The site on this target, a DUF4375 domain-containing protein from Paenibacillus, poses a problem of mixed chemistry. It is largely helical, with aromatic rings, methionines and aliphatic side chains lying among charged ones. A binder has to cover the greasy parts without stranding polar groups away from water or a partner.

Target sequence: MLTKIKEEELMYDNIAWICIMPFILKIQGKSMETKFDLYWKLNDGQRGLYMFYSYHNHTKSIFEFFWFAFYFMSEVRSWIGLKNGMSFFNEPEIINIYEELETLIESKYKSVDGTWLKASPSDIEKDKELFVSVNKLYIRYNTQVPHTIKEMNSYIRNHKEEFIEFE

The binder is a 118-residue nanobody whose binding loops are CDR1, CDR2 and CDR3.

Starting sequence: QVQLVETGGGLVQAGGSLRLSCATSGFTYFIVKAGWYRQAPGKERELVASITNGGSTEYADSVKGRFTISRDNAKNTISLEMNSLKPDDTAVYYCNIKAFFGPKPDNWGQGTQVTVSS

Backbone model:
């Protein structure tokens, strides 16, 4: 499955989002089985975009950055998909941020038997040490993301047949 | 490279019981839906039992009341309790899972042989 675009859109700064947006929007509010079925029809590059934007679109505040990381790790167990996707694009710096955030959240919320404690977005308001650690990662994340998007855009432009069809 | 590993098969007399287990290698996955399938010689692979993330189950008519599918979310394992086994239950049993970042849906393990005598 490929995304249909106009030739001029190829050079847009948001071409990575344009390539995956139709698939993400198509499954909003759908069952986990529907999301799974779509995911497995995507190729590796599309899966990388899918995972990146599924998380990135929920990072507009430090509270969302923290809470959705916890959610991806504990509830849907999809955090590895972010790392796999960025490995496909050869983006180790954002992988390091994902791994540090994972270690931080696991150390506080994952018991030795593998069960997860409950977290809420307000936890970082109540725990100063947690806030400081998460905020340091959030600043690094926001600094890194524009570079990662630029690299994904470059990959798409050099591998158009994997992502797009021109109208 | 994630693999499905089925265990628990064997030779059992009619009326006996077996418990099959399916585990993935590597890390813990979010299992959206899991199922046990079987294939007898000369027949197509058929669904035996399935379970969704929400706990909804489905059984083939031929096994209802005798087989129970269950899952352990913490260990990412899927089990099939088989009671009152019949010779017609003889087959290779396979598990298949729909899991984000797990095995591809069309990737099957080696299966485990169940043989019910007499």
């Amino acid at each position: 499955m490929l995304t249909k675009i106009k030739e001029e859109e190829l050079m847009y700064d948001n071409i990575a989002w344009i390539c995956i947006m139709p698939f993400i929007l198509k499954i909003q509010g759908k069952s986990m089985e529907t999301k799974f079925d779509l995911y497995w029809k995507l190729n590796d590059g599309q899966r990388g975009l899918y995972m990146f934007y599924s998380y990135h679109n929920h990072t507009k505040s430090i509270f969302e950055f923290f809470w959705f990381a916890f959610y991806f790790m504990s509830e849907v167990r999809s955090w590895i998909g972010l790392k796999n996707g960025m490995s496909f694009f050869n983006e180790p710096e954002i992988i390091n941020i994902y791994e540090e955030l994972e270690t931080l959240i696991e150390s506080k919320y994952k018991s030795v038997d593998g069960t997860w404690l409950k977290a809420s977005p307000s936890d970082i308001e109540k725990d100063k040490e947690l806030f400081v650690s998460v905020n340091k990662l959030y600043i690094r994340y926001n600094t890194q993301v524009p570079h990662t998007i630029k690299e994904m855009n470059s990959y798409i432009r050099n591998h158009k047949e994997e992502f797009i069809e021109f109208e | 490279q994630v693999q499905l590993v089925e265990t628990g098969g064997g030779l059992v007399q009619a009326g006996g019981s077996l418990r099959l287990s399916c585990a993935t290698s590597g890390f813990t996955y979010f299992i959206v839906k899991a199922g046990w399938y079987r294939q007898a010689p000369g027949k197509e692979r058929e669904l035996v039992a399935s379970i969704t993330n929400g706990g909804s189950t489905e059984y083939a008519d031929s096994v209802k009341g005798r087989f129970t599918i269950s899952r352990d979310n913490a260990k990412n394992t899927i089990s099939l309790e088989m009671n009152s086994l019949k010779p017609d239950d003889t087959a290779v049993y396979y598990c298949n899972i729909k899991a984000f970042f797990g095995p591809k849906p069309d990737n099957w393990g080696q299966g485990t042989q169940v043989t019910v005598s007499s």

Numbering runs sequentially along each chain and follows no antibody scheme. All structures and effects on binding are computed predictions, not measurements. Each variant makes a substitution in the binder and is compared with the baseline, the best design so far.

## Variant 1: F100M

Q: F100M replaces Phe100 in CDR3, whose contacts are unknown because the starting design cannot be placed reliably on the target. What is the predicted effect on binding?

A: Binding is predicted to improve, and F100M enters the baseline. Met100 lies against target Lys35, Phe36 and Tyr39. Its flexible, unbranched chain probably fits among them more easily than a rigid ring.

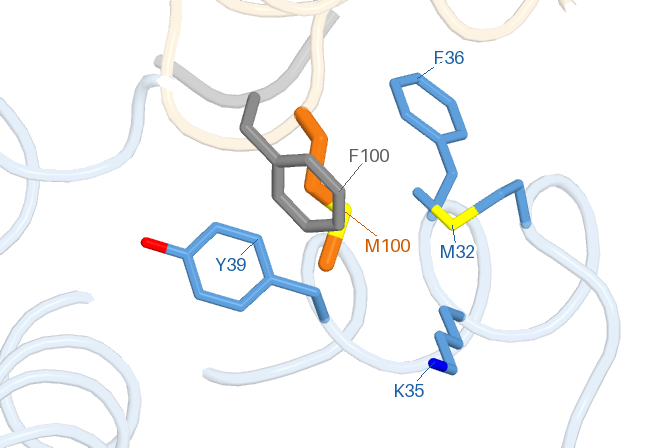
F100M, with the old side chain in gray, the new one in orange, and target Met32, Lys35, Phe36 and Tyr39 in blue. The close-ups each come from a single predicted structure, whose polar contacts are dashed; the text follows the consensus of the predictions, so the two can differ.

## Variant 2: K104L

Q: Lys104 in CDR3 rests against target Trp40, close to the like charge of target Arg47. Does K104L hurt or help binding?

A: It is predicted to hurt, so Lys104 stays. The variant has no dependable placement from which to read contacts. Removing a repulsion looks attractive, but this position may be exposed enough to prefer a water-friendly side chain.

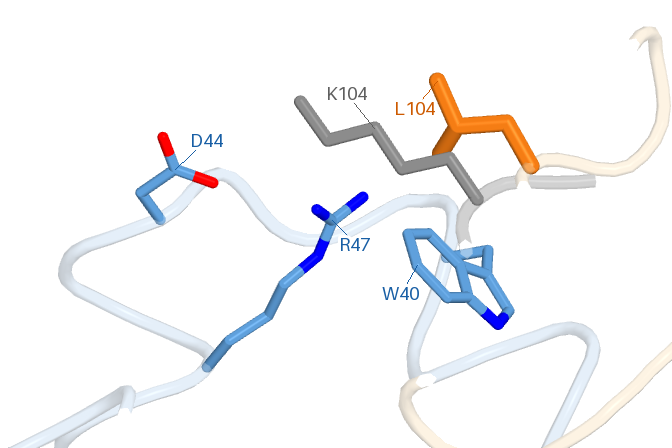
K104L beside target Trp40, Asp44 and Arg47.

## Variant 3: K33R

Q: Lys33 in CDR1 forms a salt bridge with target Glu33. Would K33R loosen the binder's grip?

A: No, the predicted grip stays about the same, and the baseline stands. Arginine preserves the bridge, suggesting that either positive side chain serves. A backbone hydrogen bond from binder Asn73 to target Arg77 disappears at no evident cost.

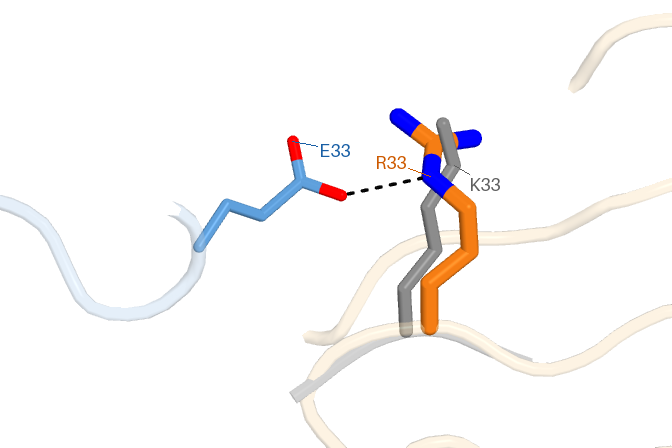
K33R with target Glu33.

## Variant 4: F27I

Q: Phe27 in CDR1 leans on target Ile80. Is F27I a gain or a loss for binding?

A: Seemingly neither; the prediction is a wash, and Phe27 remains. Ile27 makes no lasting target contact, and binder Asn73 again loses its bond to target Arg77. Neither lost interaction appears to contribute much.

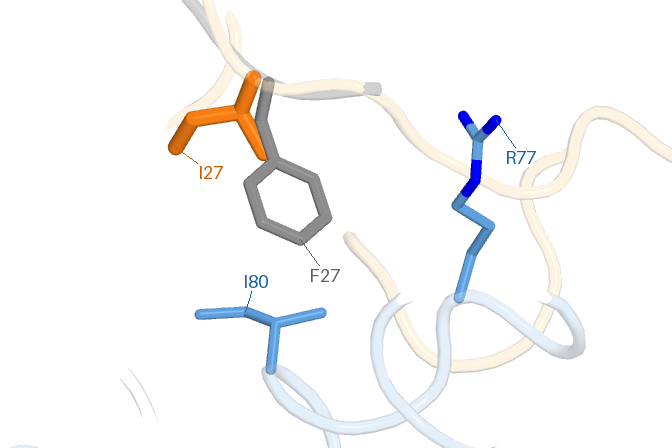
F27I with target Arg77 and Ile80.

## Variant 5: F101K

Q: Phe101 in CDR3 nestles among target Tyr39, Met51, Val76 and Ser78. How would you characterise the effect of F101K?

A: Predicted binding is severely impaired, and the substitution is dropped. No reliable complex emerges. Lysine probably pays heavily for bringing a charge into a mostly nonpolar patch, while also giving up the ring's packing.

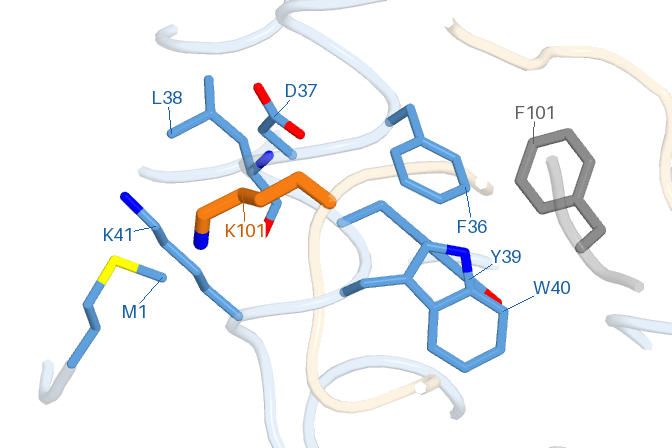
F101K, overlaid on the earlier design's pose, with target residues including Phe36, Tyr39 and Trp40.

## Variant 6: F101L

Q: F101L puts leucine in place of the same ring, which touches target Tyr39, Met51, Val76 and Ser78. Does that hurt or help?

A: It hurts predicted binding, so Phe101 is retained. The binder's placement is again uncertain. The setback is smaller than with lysine, suggesting that nonpolar character counts but that the ring's size or flatness matters too.

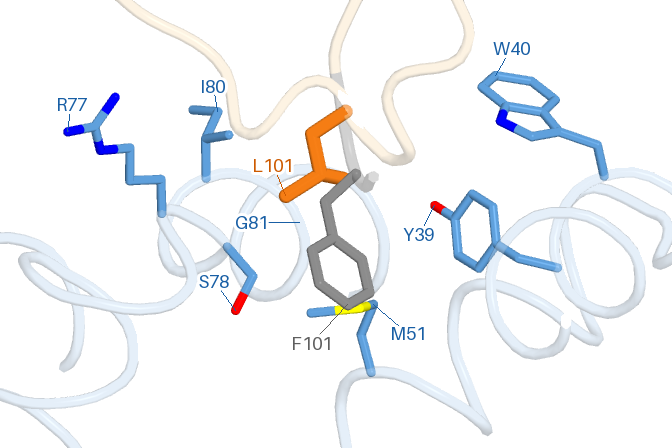
F101L with target residues including Tyr39, Met51, Ser78 and Ile80.

## Variant 7: A99L

Q: Ala99 in CDR3 makes a backbone hydrogen bond to target Trp40. With A99L, would the binder lose grip?

A: No, its modelled grip tightens greatly, and A99L joins F100M in the baseline. Leu99 keeps the bond, and binder Met100 gains its own backbone bond to target Trp40. Meanwhile binder Phe27, Phe30 and Asn73 lose their respective contacts with target Ile80, Val76 and Arg77. Leucine adds no target contact itself, so it may act by shaping CDR3.

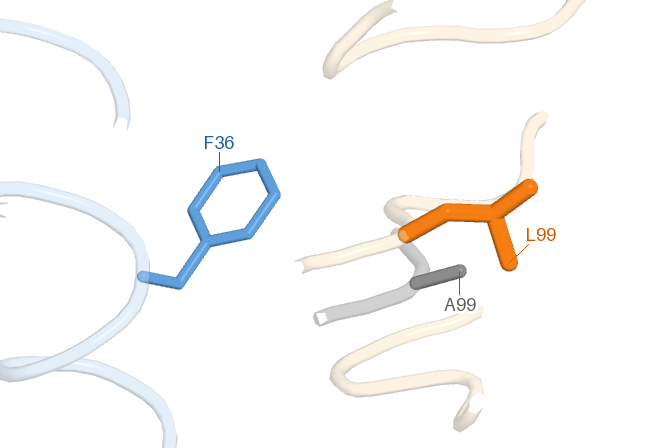
A99L near target Phe36.

## Variant 8: Y29L

Q: Tyr29 in CDR1 sits against target Ile80. Would you call Y29L a gain or a loss?

A: Seemingly a large loss in predicted binding, so Tyr29 stays. The variant cannot be positioned with confidence. Tyrosine's broad ring may cover target Ile80, or support CDR1, in a way the shorter leucine cannot.

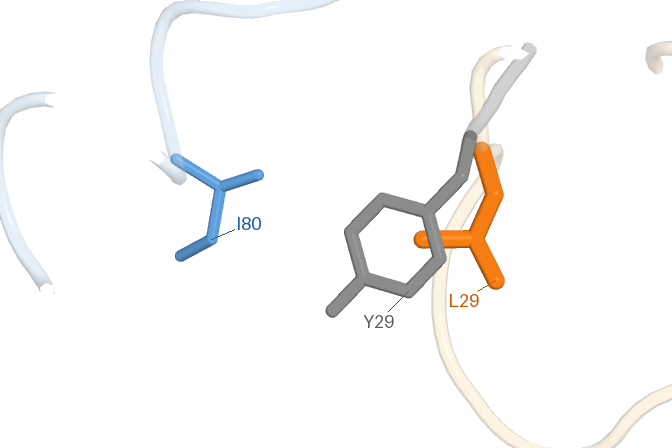
Y29L with target Ile80.

## Variant 9: M100F

Q: Binder Met100 touches target Lys35, Phe36 and Tyr39, and its backbone bonds to target Trp40. What happens when M100F restores the original ring, now beside binder Leu99?

A: Computed binding is impaired, and Met100 is kept. Phe100 retains these contacts and also reaches target Met32, so the contacts alone do not explain the decline. The result does agree with the first variant: methionine is preferred with either neighbour at position 99.

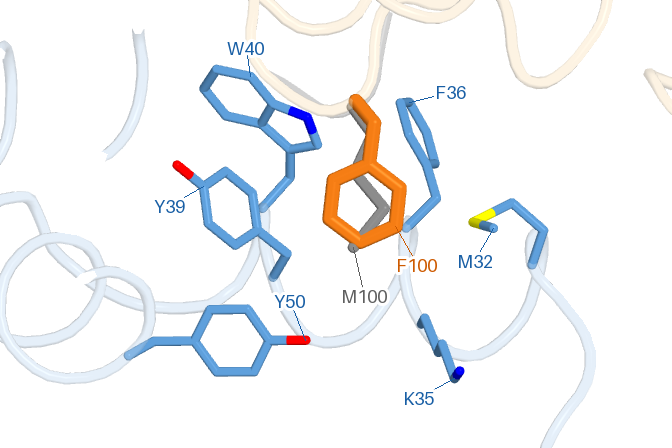
M100F among target Met32, Lys35, Phe36, Tyr39, Trp40 and Tyr50.

## Variant 10: K104I

Q: In the present baseline, binder Lys104 only grazes target Trp40. Does K104I help or hurt?

A: It is predicted to hurt badly and is discarded, with no trustworthy bound arrangement to inspect. Leucine and isoleucine both fall short here, which suggests that lysine contributes through solvation or loop conformation more than through direct contact.

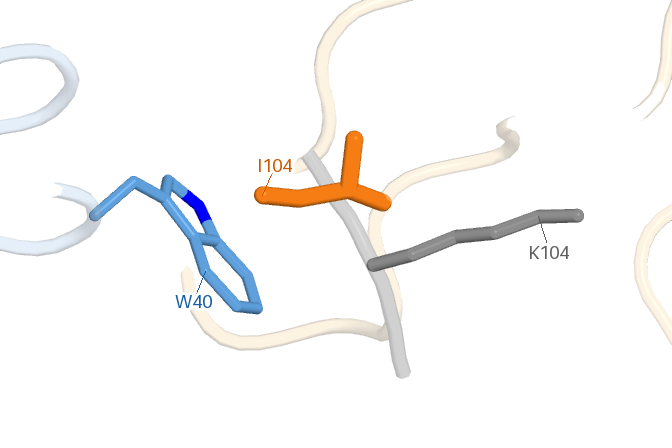
K104I, superimposed on the earlier design's pose, with target Trp40.

## Variant 11: F30N

Q: Phe30 in CDR1 lies against target Met32. If the F30N variant were made, would it lose grip?

A: No, its grip is expected to tighten greatly, and F30N is carried forward. Asn30 still touches target Met32, adds target Arg77, and hydrogen-bonds to the backbone of target Glu75 and Val76. Binder Asn53 now meets target Met32, while binder Phe101 trades target Val76 for Ile80 and Gly81. The small amide probably succeeds by pairing with backbone groups near a helix end, which a phenyl ring cannot do.

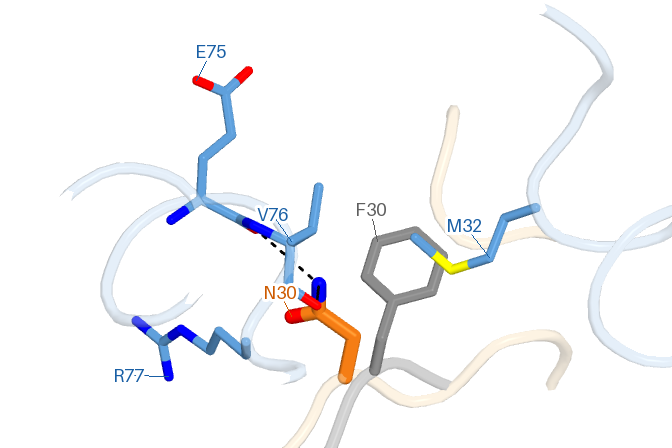
F30N with target Met32, Glu75, Val76 and Arg77.

## Variant 12: G102A

Q: Gly102 in CDR3 just brushes target Trp40. Is G102A a gain or a loss?

A: The prediction is a heavy loss, so Gly102 remains. Ala102 has no persistent target contact. Binder Leu99 loses its bond to target Trp40, and binder Thr52 and Met100 part from target Glu33 and Tyr39, respectively. Glycine may permit a backbone turn that even a methyl group disturbs.

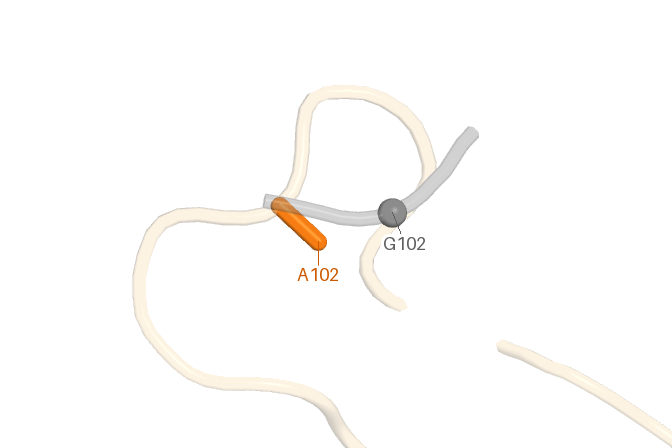
G102A, with no target residue near enough to be drawn.

## Variant 13: L99V

Q: Binder Leu99 meets the target through its backbone bond to Trp40. How does binding fare with L99V?

A: It is sharply impaired in the prediction, and Leu99 stays. Val99 holds that bond, but binder Met100 loses its own. Binder Asn30 and Thr52 leave target Met32 and Glu33, although binder Phe101 regains target Val76. With alanine and valine both inferior, leucine's longer reach may be what braces the loop.

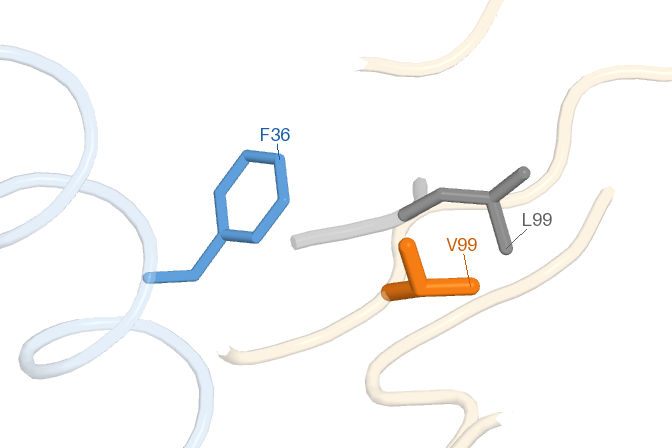
L99V near target Phe36.

## Variant 14: M100L

Q: Binder Met100 still contacts target Lys35, Phe36 and Tyr39 and bonds through its backbone to target Trp40. Does M100L hurt or help?

A: It hurts modelled binding greatly and is not adopted. Leu100 keeps the packing and adds target Met32, but forfeits the backbone bond. Binder Asn30 loses its bond to target Glu75, and binder Phe101 leaves target Ile80 and Gly81. Like the ring, a branched chain probably fits less well than slender methionine.

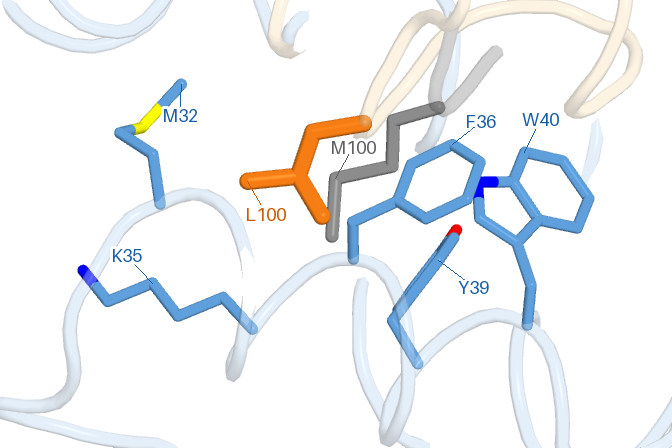
M100L among target Met32, Lys35, Phe36, Tyr39 and Trp40.

## Variant 15: T28A

Q: Thr28 in CDR1 makes only glancing contact with target Arg77. Would T28A weaken the binder's hold?

A: Yes, the predicted hold loosens greatly, so Thr28 is kept. Ala28 still skims target Arg77, but binder Asn30 and Asn53 come away from target Met32, and Asn30 loses its bond to target Glu75. Threonine's hydroxyl or branching may help arrange CDR1.

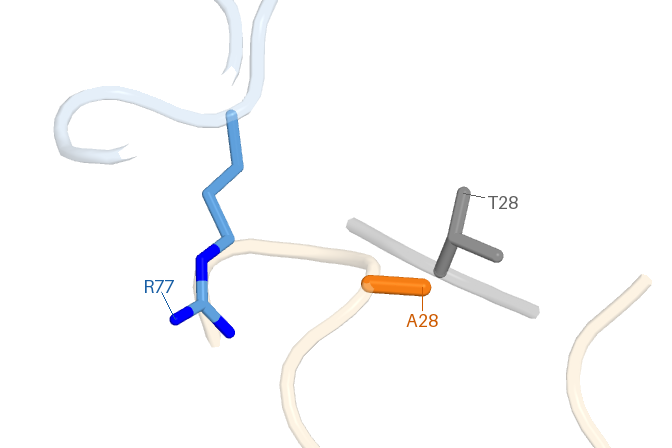
T28A beside target Arg77.

## Variant 16: T28R

Q: T28R puts a long, positive side chain where binder Thr28 lightly touches target Arg77. Is it a gain or a loss, in your view?

A: Seemingly a large loss for computed binding, leaving the baseline unchanged. Arg28 lies near the like charge of target Lys110. Repulsion may contribute, but alanine's result suggests that losing threonine is costly in itself.

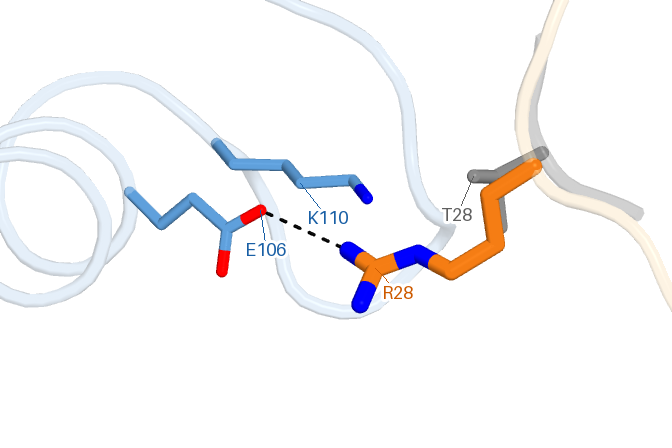
T28R with target Glu106 and Lys110.

## Variant 17: N53F

Q: Asn53 in CDR2 rests on target Met32. How would you describe the outcome of N53F?

A: Predicted binding is greatly impaired, and Asn53 stays. Phe53 touches the same methionine, so the contacts offer no explanation. The position may simply suit a smaller, polar residue.

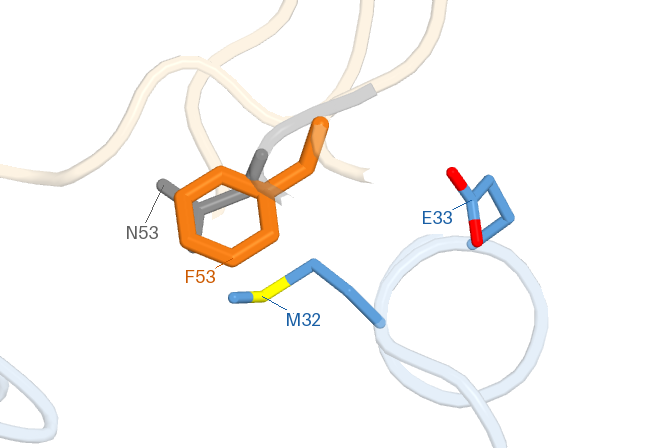
N53F with target Met32 and Glu33.

## What this target wants

The best design combines F100M, A99L and F30N. It has a confidently modelled interface and is predicted to bind far better than the start.

Final sequence: QVQLVETGGGLVQAGGSLRLSCATSGFTYNIVKAGWYRQAPGKERELVASITNGGSTEYADSVKGRFTISRDNAKNTISLEMNSLKPDDTAVYYCNIKLMFGPKPDNWGQGTQVTVSS

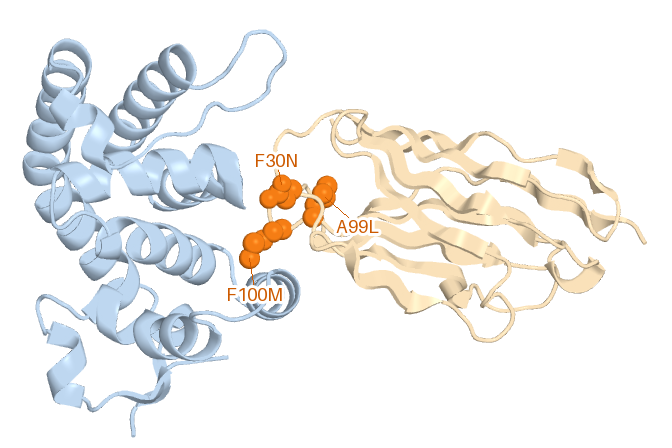
The final complex, with the target in pale blue, the binder in pale orange and the side chains that differ from the start as orange spheres.

The predictions favor a CDR3 fitted closely to the target's Phe36, Tyr39 and Trp40. On the binder, that means flexible methionine at 100, an aromatic ring at 101, and backbone hydrogen bonds from 99 and 100, with Lys98 and Pro105 adding packing. In CDR1 they favor tyrosine at 29 against target Ile80 and a small amide at 30 that bonds to the target's backbone. Binder Val32, Thr52 and Asn53 cover the patch around target Met32 and Glu33. Binder position 33 accepts lysine or arginine, and position 27 tolerates isoleucine, at least in the early baseline where these are tried.

The predictions also favor keeping binder Thr28, Leu99, Gly102 and Lys104, which offer the target little side-chain contact but may shape the loops. They disfavor lysine or leucine at 101, a ring or branch at 100, and greasy replacements at 53 and 104. Around this partly nonpolar site, shape and backbone hydrogen bonding appear to count for more than added hydrophobic surface.